# Nanobody design against a DUF523 domain protein from Campylobacterota

## The starting design and how it sits

The target is a DUF523 domain-containing protein from Campylobacterota, possibly one domain of a longer chain. The binder is a nanobody, and residues in both chains are numbered sequentially.

Target sequence: MKKAMISECMLGVACRYDGKSKPLDEKILEKLKEKYELIPFCPESFSLPTPRPPARFIGDRIIDINGIDKTAEFLAGAREALRICKENNIKIFIGKEKSPSCGVKKTSAYVNGCECKCDAPGFTSKLLKEEGIELISEWDLSS

Starting nanobody sequence: EVQLVESGGGLVQAGGSLRLSCVASGITIDTYYMAWYRQPPGNERDWVATIYGDRTVYADSVKGRFTVSRDNAKNTLYLQMNSLEPEDTATYYCWDNRHRIWGQGTLVTVSS

Structure prediction before any mutation:
Amino acid sequence: MKKAMISECMLGVACRYDGKSKPLDEKILEKLKEKYELIPFCPESFSLPTPRPPARFIGDRIIDINGIDKTAEFLAGAREALRICKENNIKIFIGKEKSPSCGVKKTSAYVNGCECKCDAPGFTSKLLKEEGIELISEWDLSS
Amino acid sequence: EVQLVESGGGLVQAGGSLRLSCVASGITIDTYYMAWYRQPPGNERDWVATIYGDRTVYADSVKGRFTVSRDNAKNTLYLQMNSLEPEDTATYYCWDNRHRIWGQGTLVTVSS
């Protein structure tokens, strides 16, 4: 059975910035488990507490709503995600959309305090894609 | 009562070493994410290191100088700090991600 890494919050782990989860629909999750061995990981809660101020891209940096640069923490989580994938022969990542870390098609960015959903992968997804890992969007998961 | 209690902080000269302890009570330390953070005076709380399973990962600023370990029999997380610099001056906090609890912190002061 193929291994796939998945954002932990989609498995019901309350690791999102606000301390909540975004579990996948039960039927979708069952179909995923039939197809993949799911390896959960949260690149943000790896190096940031829960809850935490929300963050978004400003340029190539990750800045939280209090103006504090969190790029190093996001990079640490992204690097560990990549290491897990390489050491476990994981070639697929299933990402939570709009996340500045795990977004696949869209990520969160702010310009002068205004929210923008950019057509770009999040910080972790981008690193994984550059290393040849296939990205699957939560939006493309259907029965 | 669920608690994390840090100890081992103090005053040390630059180049010195300290070992911090974080003793858990009311919960069992396990293989999920635990971490050390630090808050320099007048600044935000910064990530220092995360341990999970047999894996430890460090912030670049402390890599090679700090070591995290866990002793499950003593329900304790450790931070060994070597080659301390004045920039390491901070209150150090233990964090348990599973239970979302902080310790009270232990102050480390590194003098020139």
């Amino acid at each position: 059975m193929k291994k796939a890494m998945i954002s932990e919050c989609m498995l019901g782990v309350a690791c999102r910035y606000d301390g909540k989860s975004k579990p996948l629909d039960e039927k979708i999750l069952e179909k995923l488990k039939e197809k993949y061995e799911l390896i959960p990981f949260c690149p943000e809660s790896f190096s940031l507490p829960t809850p935490r101020p929300p963050a978004r891209f400003i340029g190539d940096r990750i800045i939280d709503i209090n103006g504090i640069d969190k790029t190093a923490e996001f990079l640490a989580g992204a690097r560990e995600a990549l290491r897990i994938c390489k050491e476990n022969n994981i070639k697929i990542f299933i990402g939570k959309e709009k996340s500045p870390s795990c977004g696949v098609k869209k990520t969160s960015a702010y310009v002068n305090g205004c929210e923008c959903k950019c057509d770009a992968p999040g910080f972790t997804s981008k690193l994984l894609k550059e290393e040849g890992i296939e990205l699957i969007s939560e939006w493309d998961l259907s029965s | 009562e669920v608690q994390l209690v840090e100890s081992g902080g103090g005053l040390v000269q630059a180049g010195g070493s300290l070992r911090l302890s974080c003793v858990a009570s009311g919960i069992t330390i396990d293989t999920y994410y635990m971490a050390w953070y630090r808050q320099p005076p007048g600044n935000e709380r910064d990530w220092v290191a995360t341990i999970y399973g047999d894996r430890t990962v460090y912030a670049d600023s402390v890599k090679g100088r700090f070591t995290v370990s866990r002793d499950n029999a003593k329900n304790t997380l450790y931070l060994q700090m070597n080659s301390l610099e004045p920039e390491d001056t901070a209150t150090y906090y233990c964090w348990d991600n599973r239970h979302r609890i902080w310790g009270q912190g232990t102050l480390v002061t590194v003098s020139s």

Everything said here about structure and binding is inferred by computation; none of it has been observed in an experiment.

The modelled site centres on target residues Phe41 and Ser45 to Thr50, with a charged helix carrying Glu80 and Arg83 alongside. In CDR1, binder Tyr33 lies against target Phe41, Ser45 and Phe46, while binder Tyr32 hydrogen-bonds to target Glu8. In CDR2, binder Thr50 uses its side chain to hydrogen-bond to the backbone of target Phe46. Binder Tyr52 and Val57 also rest on Phe46, and binder Tyr52 and Arg55 both reach Glu80. Arg55 forms a salt bridge there, but sits close to the like charge of target Arg83.

In CDR3, binder Trp95 covers target Pro49 and Thr50, Asn97 hydrogen-bonds to the backbone of target Ser45, and Arg100 to the backbone of target Ala14 and Gly19. Framework residues join in: binder Tyr37 and Trp102 meet target Pro49, Trp47 meets Ser47 and Ala76, and Glu44 lies against Ile68. This design is the first template.

## Y33H/R55G

This mutant changes CDR1 and CDR2 together, and its predicted affinity falls far below the template's. In the template, binder Tyr33 contacts target Phe41, Ser45 and Phe46, and Arg55 pairs with Glu80. With His33 and Gly55, the model finds no reliable way to dock the nanobody, so there are no new contacts to compare. Glycine has no side chain with which to replace the salt bridge, which may contribute, but the two changes cannot be separated. The template stays.

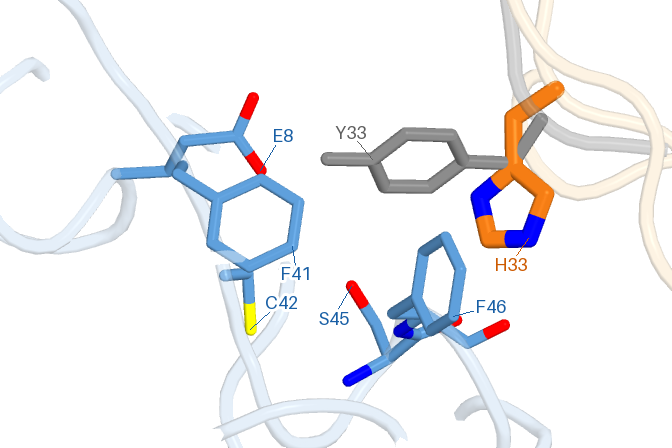
Y33H modelled in the template's pose, with the old side chain gray, the new one orange and target residues Glu8, Phe41, Cys42, Ser45 and Phe46 blue. These views use one predicted model apiece and draw its polar contacts as dashes; some don't hold up in repeat predictions, and the text doesn't count them.

## Y52R/R100K

One change is in CDR2 and the other in CDR3; computed binding goes up, and this mutant becomes the template. Binder Tyr52 contacts target Phe46 and hydrogen-bonds to Glu80; Arg52 instead lies across Phe41 and Phe46. Binder Arg100 gives up its hydrogen bonds to the backbone of Ala14 and Gly19, and Lys100 rests on target Thr50. Binder Tyr33 also loses its packing on Phe41 and Ser45, and Tyr37 its hydrogen bond to the backbone of Ser47. With so many contacts lost, the list does not explain the gain. Arginine's long chain and positive charge can suit aromatic rings, which is a possible reason, but neither change is isolated.

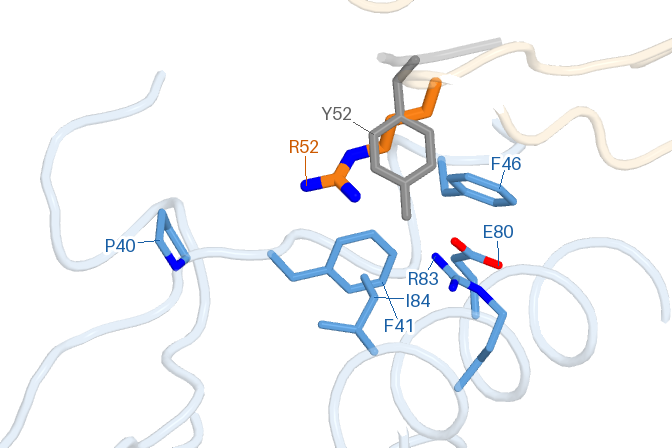
Y52R beside target residues Pro40, Phe41, Phe46, Glu80, Arg83 and Ile84.

## R55G/V57L

Both changes fall in CDR2, and predicted affinity drops by a large margin. In the template, binder Arg55 keeps its salt bridge to target Glu80 and packs on Arg83, while Val57 sits on Phe46. For Gly55 and Leu57 the model offers no dependable complex. The lost charge pairing is again a plausible factor, though the bulkier Leu57 could matter too. The template is unchanged.

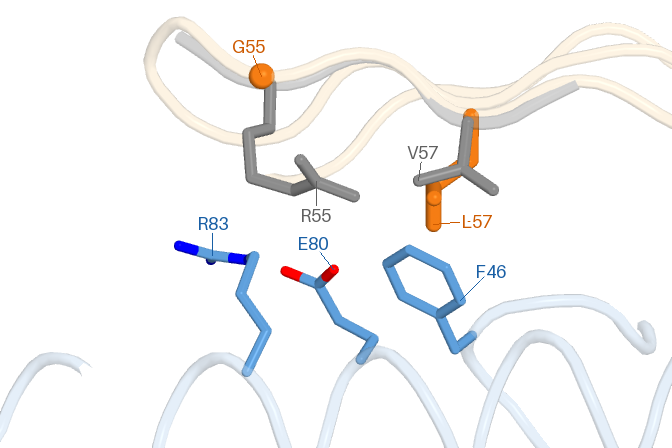
R55G and V57L modelled in the template's pose, near target residues Phe46, Glu80 and Arg83.

## R52Y/V57K

This mutant restores tyrosine at binder position 52 and puts lysine at 57. Computed binding goes down sharply, and the template stays. Before the changes, Arg52 lies on target Phe41 and Phe46, and Val57 also touches Phe46. Afterwards no trustworthy placement emerges. Lysine brings a charge to a spot where a small nonpolar side chain meets an aromatic ring, probably a poorer match, but R52Y may be just as responsible.

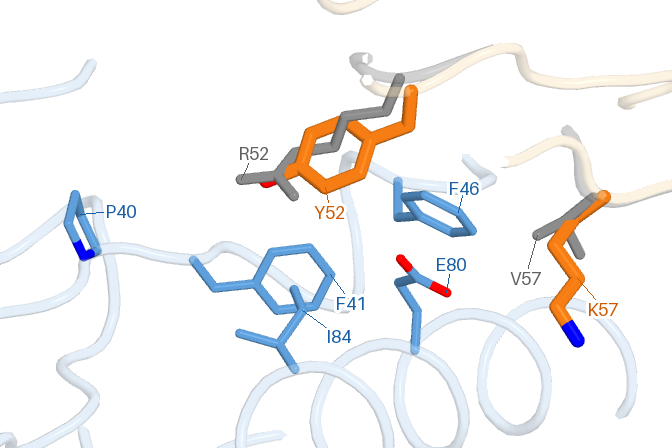
R52Y and V57K modelled in the template's pose, near target residues Pro40, Phe41, Phe46, Glu80 and Ile84.

## Y33P/R52Y

Here CDR1 and CDR2 change together, and the mutant's predicted affinity is much lower than the template's. In the template, binder Tyr33 hydrogen-bonds to target Ser45 and rests on Phe46, while Arg52 covers Phe41 and Phe46. The model cannot settle Pro33 and Tyr52 into a credible pose. Proline has neither an aromatic ring nor a hydroxyl, so it cannot reproduce what Tyr33 does; how much of the fall that accounts for is unknown. The template carries on as before.

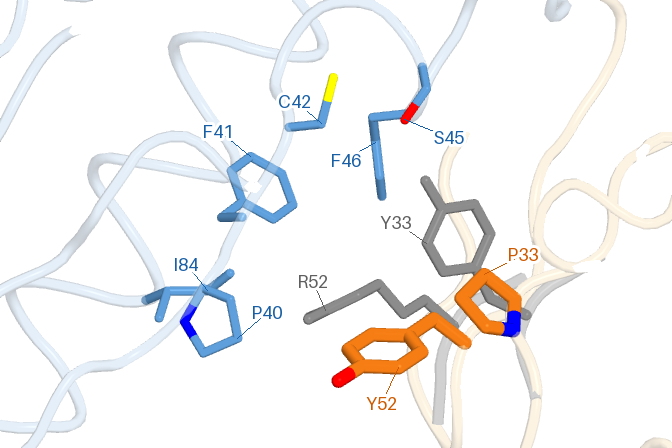
Y33P and R52Y modelled in the template's pose, near target residues Pro40, Phe41, Cys42, Ser45, Phe46 and Ile84.

## R55H/T56G

These neighbouring CDR2 changes leave predicted affinity about where it was, so the template is kept. Binder His55 replaces the salt bridge to target Glu80 with hydrogen bonds to both Glu80 and Arg83, and still packs on Arg83. Position 56 has no lasting target contact before or after. Nearby, Tyr33 regains Phe41 while Arg52 loses Phe46. Histidine is polar and usually less charged than arginine, so it may trade a weaker pull on Glu80 for less repulsion from Arg83, in keeping with the level result.

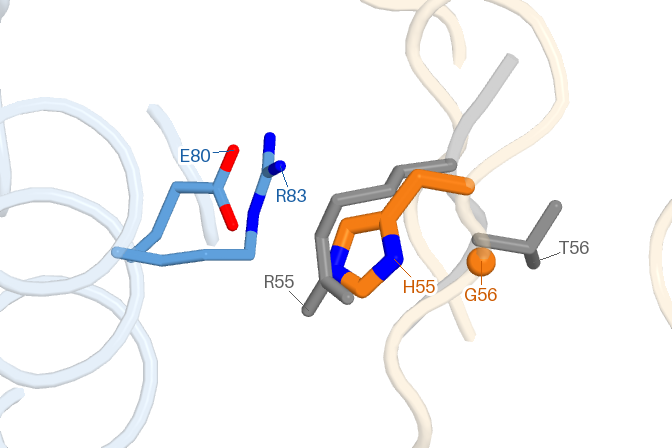
R55H and T56G beside target residues Glu80 and Arg83.

## R52Y/G53N

Two adjacent CDR2 residues change, and computed binding goes down by a wide margin. Binder Arg52 starts on target Phe41 and Phe46; Tyr52 holds no steady contact in this mutant. Position 53 touches nothing on the target as either glycine or asparagine. Elsewhere, Tyr33 gains packing on Ser45 and Trp47 loses Glu73. The emptied contact at position 52 is the likeliest visible cause, though G53N is not ruled out. The template stays.

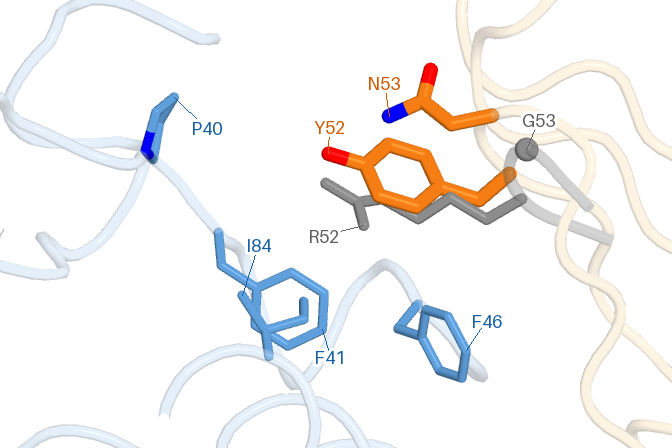
R52Y and G53N beside target residues Pro40, Phe41, Phe46 and Ile84.

## G53N/R55H

For this pair of CDR2 changes predicted affinity rises, and the mutant is the new template. Binder Asn53 makes no steady target contact. His55 hydrogen-bonds to target Glu80 and Arg83 and packs on Arg83, where Arg55 had a salt bridge to Glu80 and an unfavourable like charge beside Arg83. Easing that repulsion may help, but the same histidine contacts came with no gain when R55H was paired with T56G. The contacts therefore do not settle which change, or which combination, matters.

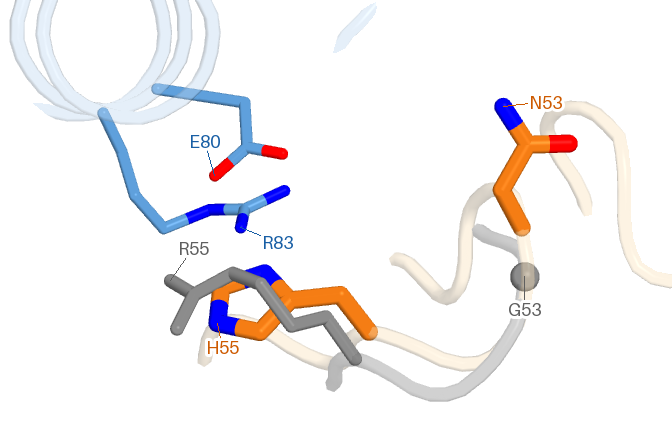
G53N and R55H beside target residues Glu80 and Arg83.

## T28P

This is a single change near the start of CDR1, and computed binding goes up; Pro28 is carried forward in the template. Neither Thr28 nor Pro28 has a steady contact with the target. The one recorded difference is elsewhere: framework residue Glu44 gains a hydrogen bond to target Asn66. Proline restricts the backbone, so a steadier loop is one possible reason, but the contacts do not show it.

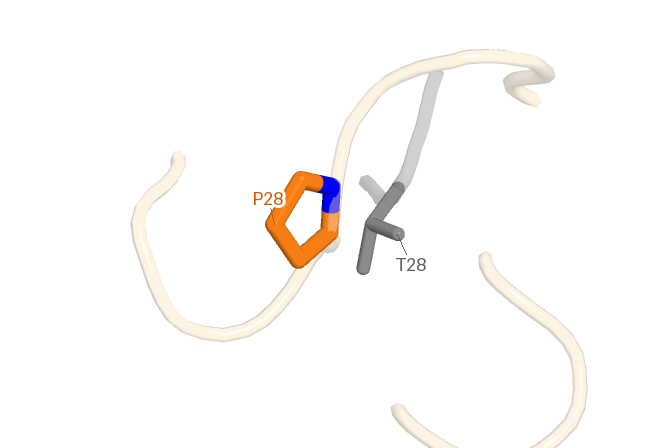
T28P on the nanobody, with no target residue close enough to be drawn.

## H55E/K100L

This mutant changes one residue in CDR2 and one in CDR3, and its predicted affinity falls steeply. In the template, binder His55 hydrogen-bonds to target Glu80 and Arg83, and Lys100 packs on target Thr50. With Glu55 and Leu100, no convincing complex is modelled. Glu55 would bring a negative charge towards Glu80, a likely source of repulsion, although the loss of Lys100 may also count. The template holds.

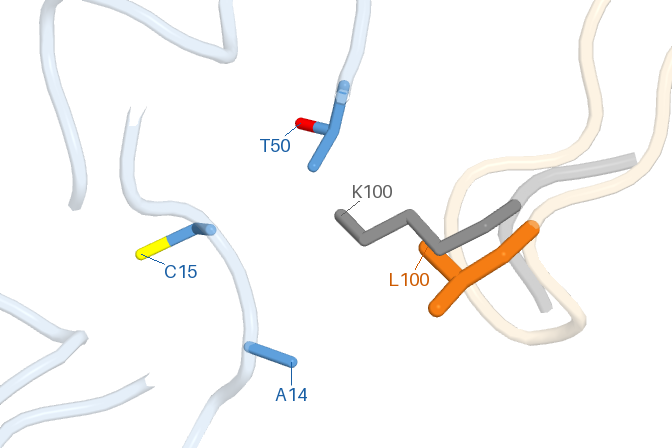
K100L modelled in the template's pose, near target residues Ala14, Cys15 and Thr50.

## R52Y

Tyrosine returns to binder position 52, this time as the only change, and predicted affinity falls far. The contacts alone would not suggest it: Tyr52 rests on target Phe41 and Phe46, as Arg52 does, and adds Ile84. Binder Tyr32 gains a hydrogen bond to Glu8 and Tyr33 gains Phe41, while Glu44 loses its bond to Asn66. What tyrosine lacks is arginine's positive charge, which may favour this aromatic surface, but the size of the drop remains unexplained. The template keeps Arg52.

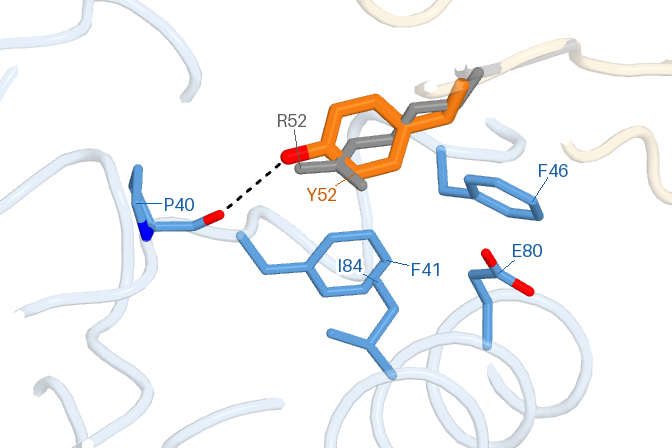
R52Y beside target residues Pro40, Phe41, Phe46, Glu80 and Ile84.

## T50V

A single CDR2 change swaps threonine for valine, and computed binding goes down a long way. Binder Thr50 packs on target Phe46 and its side chain hydrogen-bonds to that residue's backbone. For Val50 the model gives no pose worth reading. Valine is close to threonine in size but has no hydroxyl, so the lost hydrogen bond is the natural inference. Thr50 stays in the template.

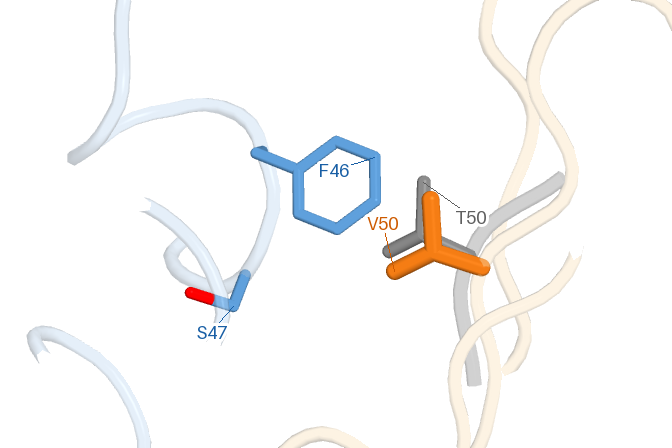
T50V modelled in the template's pose, near target residues Phe46 and Ser47.

## T50V/R52V

Valine now replaces both CDR2 residues, and predicted affinity is again far below the template's. Thr50 loses its hydroxyl, and Arg52, which lies on target Phe41 and Phe46, loses both length and charge. No dependable arrangement results. T50V alone already brings a large fall, so this mutant says little about R52V itself. The template does not change.

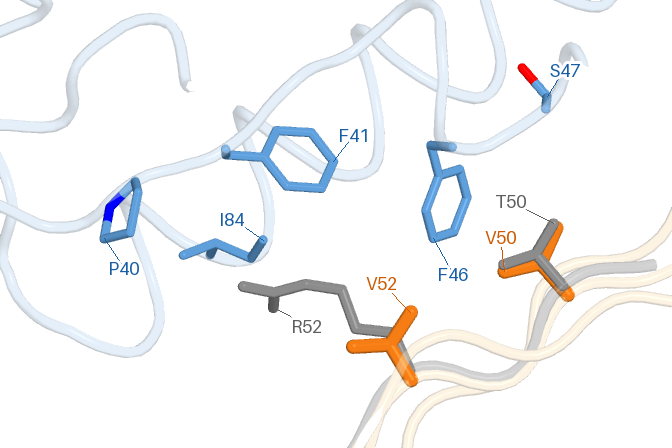
T50V and R52V modelled in the template's pose, near target residues Pro40, Phe41, Phe46, Ser47 and Ile84.

## Y33L/N97F

With one change in CDR1 and one in CDR3, computed binding goes down heavily, and the nanobody docks differently. In the template, binder Tyr33 packs on target Phe46, and the Asn97 side chain hydrogen-bonds to the backbone of Ser45. In the new pose Leu33 only grazes Asp64, Ile65 and Gly67, while Phe97 packs on Ile58 and Tyr110. Phenylalanine cannot make asparagine's hydrogen bond and may favour greasy surface elsewhere, though Y33L could also drive the shift. The template remains.

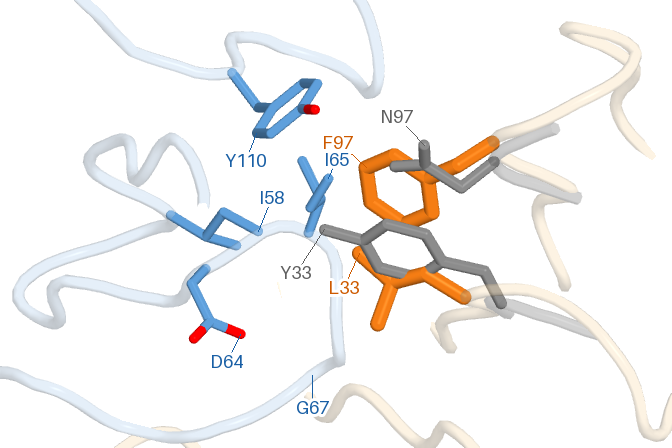
Y33L and N97F in the mutant's pose, with the old binder laid over it, near target residues Ile58, Asp64, Ile65, Gly67 and Tyr110.

## H55Y/N97I

This mutant pairs a CDR2 change with a CDR3 change, and its predicted affinity is far lower. The template's His55 hydrogen-bonds to target Glu80 and Arg83, and its Asn97 to the backbone of Ser45. With Tyr55 and Ile97, the model reaches no firm answer about docking. Isoleucine cannot hydrogen-bond through its side chain, a probable cost, but H55Y is not cleared. The template stands.

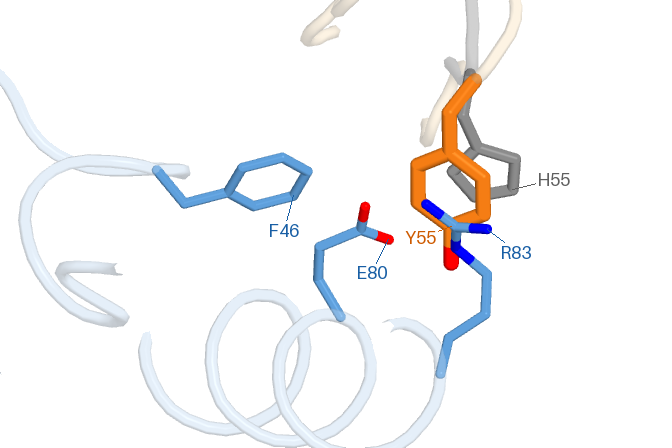
H55Y modelled in the template's pose, near target residues Phe46, Glu80 and Arg83.

## R52Y/H55R

Both CDR2 positions go back to their starting residues, and computed binding goes down by a large step. Tyr52 packs on target Phe46 and Glu80 and hydrogen-bonds to Glu80 and Arg83. Arg55 regains the salt bridge to Glu80, along with the like charge near Arg83. Binder Tyr32 gains Glu8 and Tyr33 gains Phe41, but Asn97 loses its hydrogen bond to Ser45. That loss may contribute; otherwise the fuller contact list does not explain the result, which agrees with R52Y alone. The template is retained.

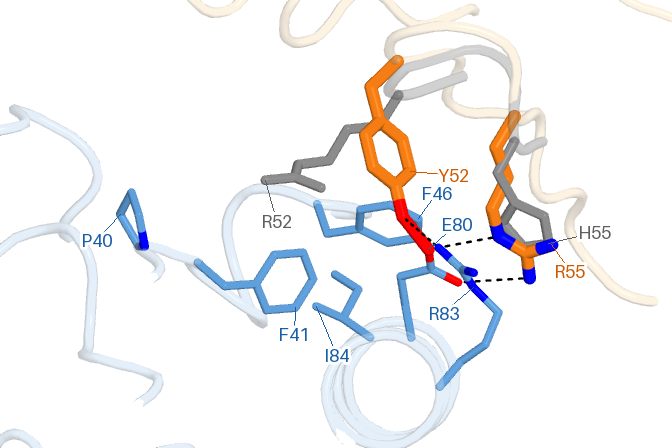
R52Y and H55R beside target residues Pro40, Phe41, Phe46, Glu80, Arg83 and Ile84.

## The final design

The best design overall is the template that carries T28P, Y52R, G53N, R55H and R100K. Its predicted affinity is far above the starting design's.

Final nanobody sequence: EVQLVESGGGLVQAGGSLRLSCVASGIPIDTYYMAWYRQPPGNERDWVATIRNDHTVYADSVKGRFTVSRDNAKNTLYLQMNSLEPEDTATYYCWDNRHKIWGQGTLVTVSS

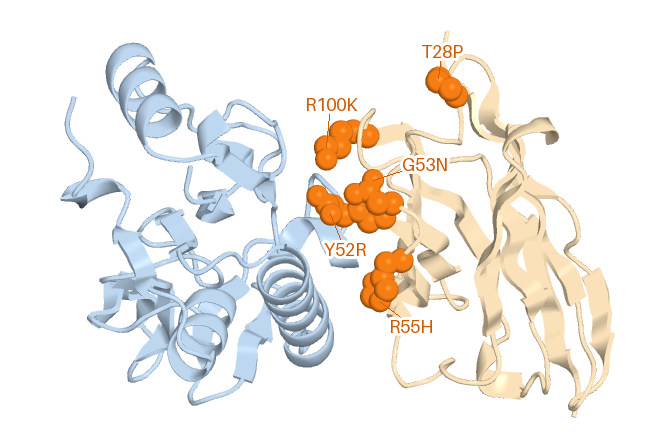
The whole final complex, with the target pale blue, the binder pale orange and the side chains that differ from the start shown as orange spheres.

## What this target wants from a binder

The predictions favor a binder that covers target Phe46 and its neighbours with a few exact side chains. The clearest need is at binder position 50: a small side chain with a hydroxyl, since threonine bonds to the backbone of Phe46 and valine alone brings a large predicted loss. Position 52 favors arginine over Phe41 and Phe46. Tyrosine there fares far worse even as a lone change, despite making similar or more contacts, so counting contacts is a poor guide.

Position 55 faces Glu80 and Arg83 together and seems to suit a polar side chain that can serve both. Histidine does this; arginine is workable but sits near a like charge. Glycine, glutamate and tyrosine appear only in pairs that fare much worse, so they are best avoided, with some doubt.

The same caution applies to Tyr33, Val57 and Asn97. An aromatic residue with a hydroxyl at 33, a small nonpolar one at 57 and a side chain able to hydrogen-bond at 97 all match their contacts, but every replacement was tested alongside another change. Lysine at 100 belongs to a favourable pair, and leucine there to an unfavourable one.

Binder Tyr37, Trp47, Trp95 and Trp102 cover the target's Ser47 to Thr50 stretch and neighbouring helix. They were never varied, so keeping them is the cautious choice. Glu44 bonds to target Asn66 but lies near the like charge of Asp64, an open question for further design. Finally, Pro28 shows that a residue without target contacts can still raise predicted affinity.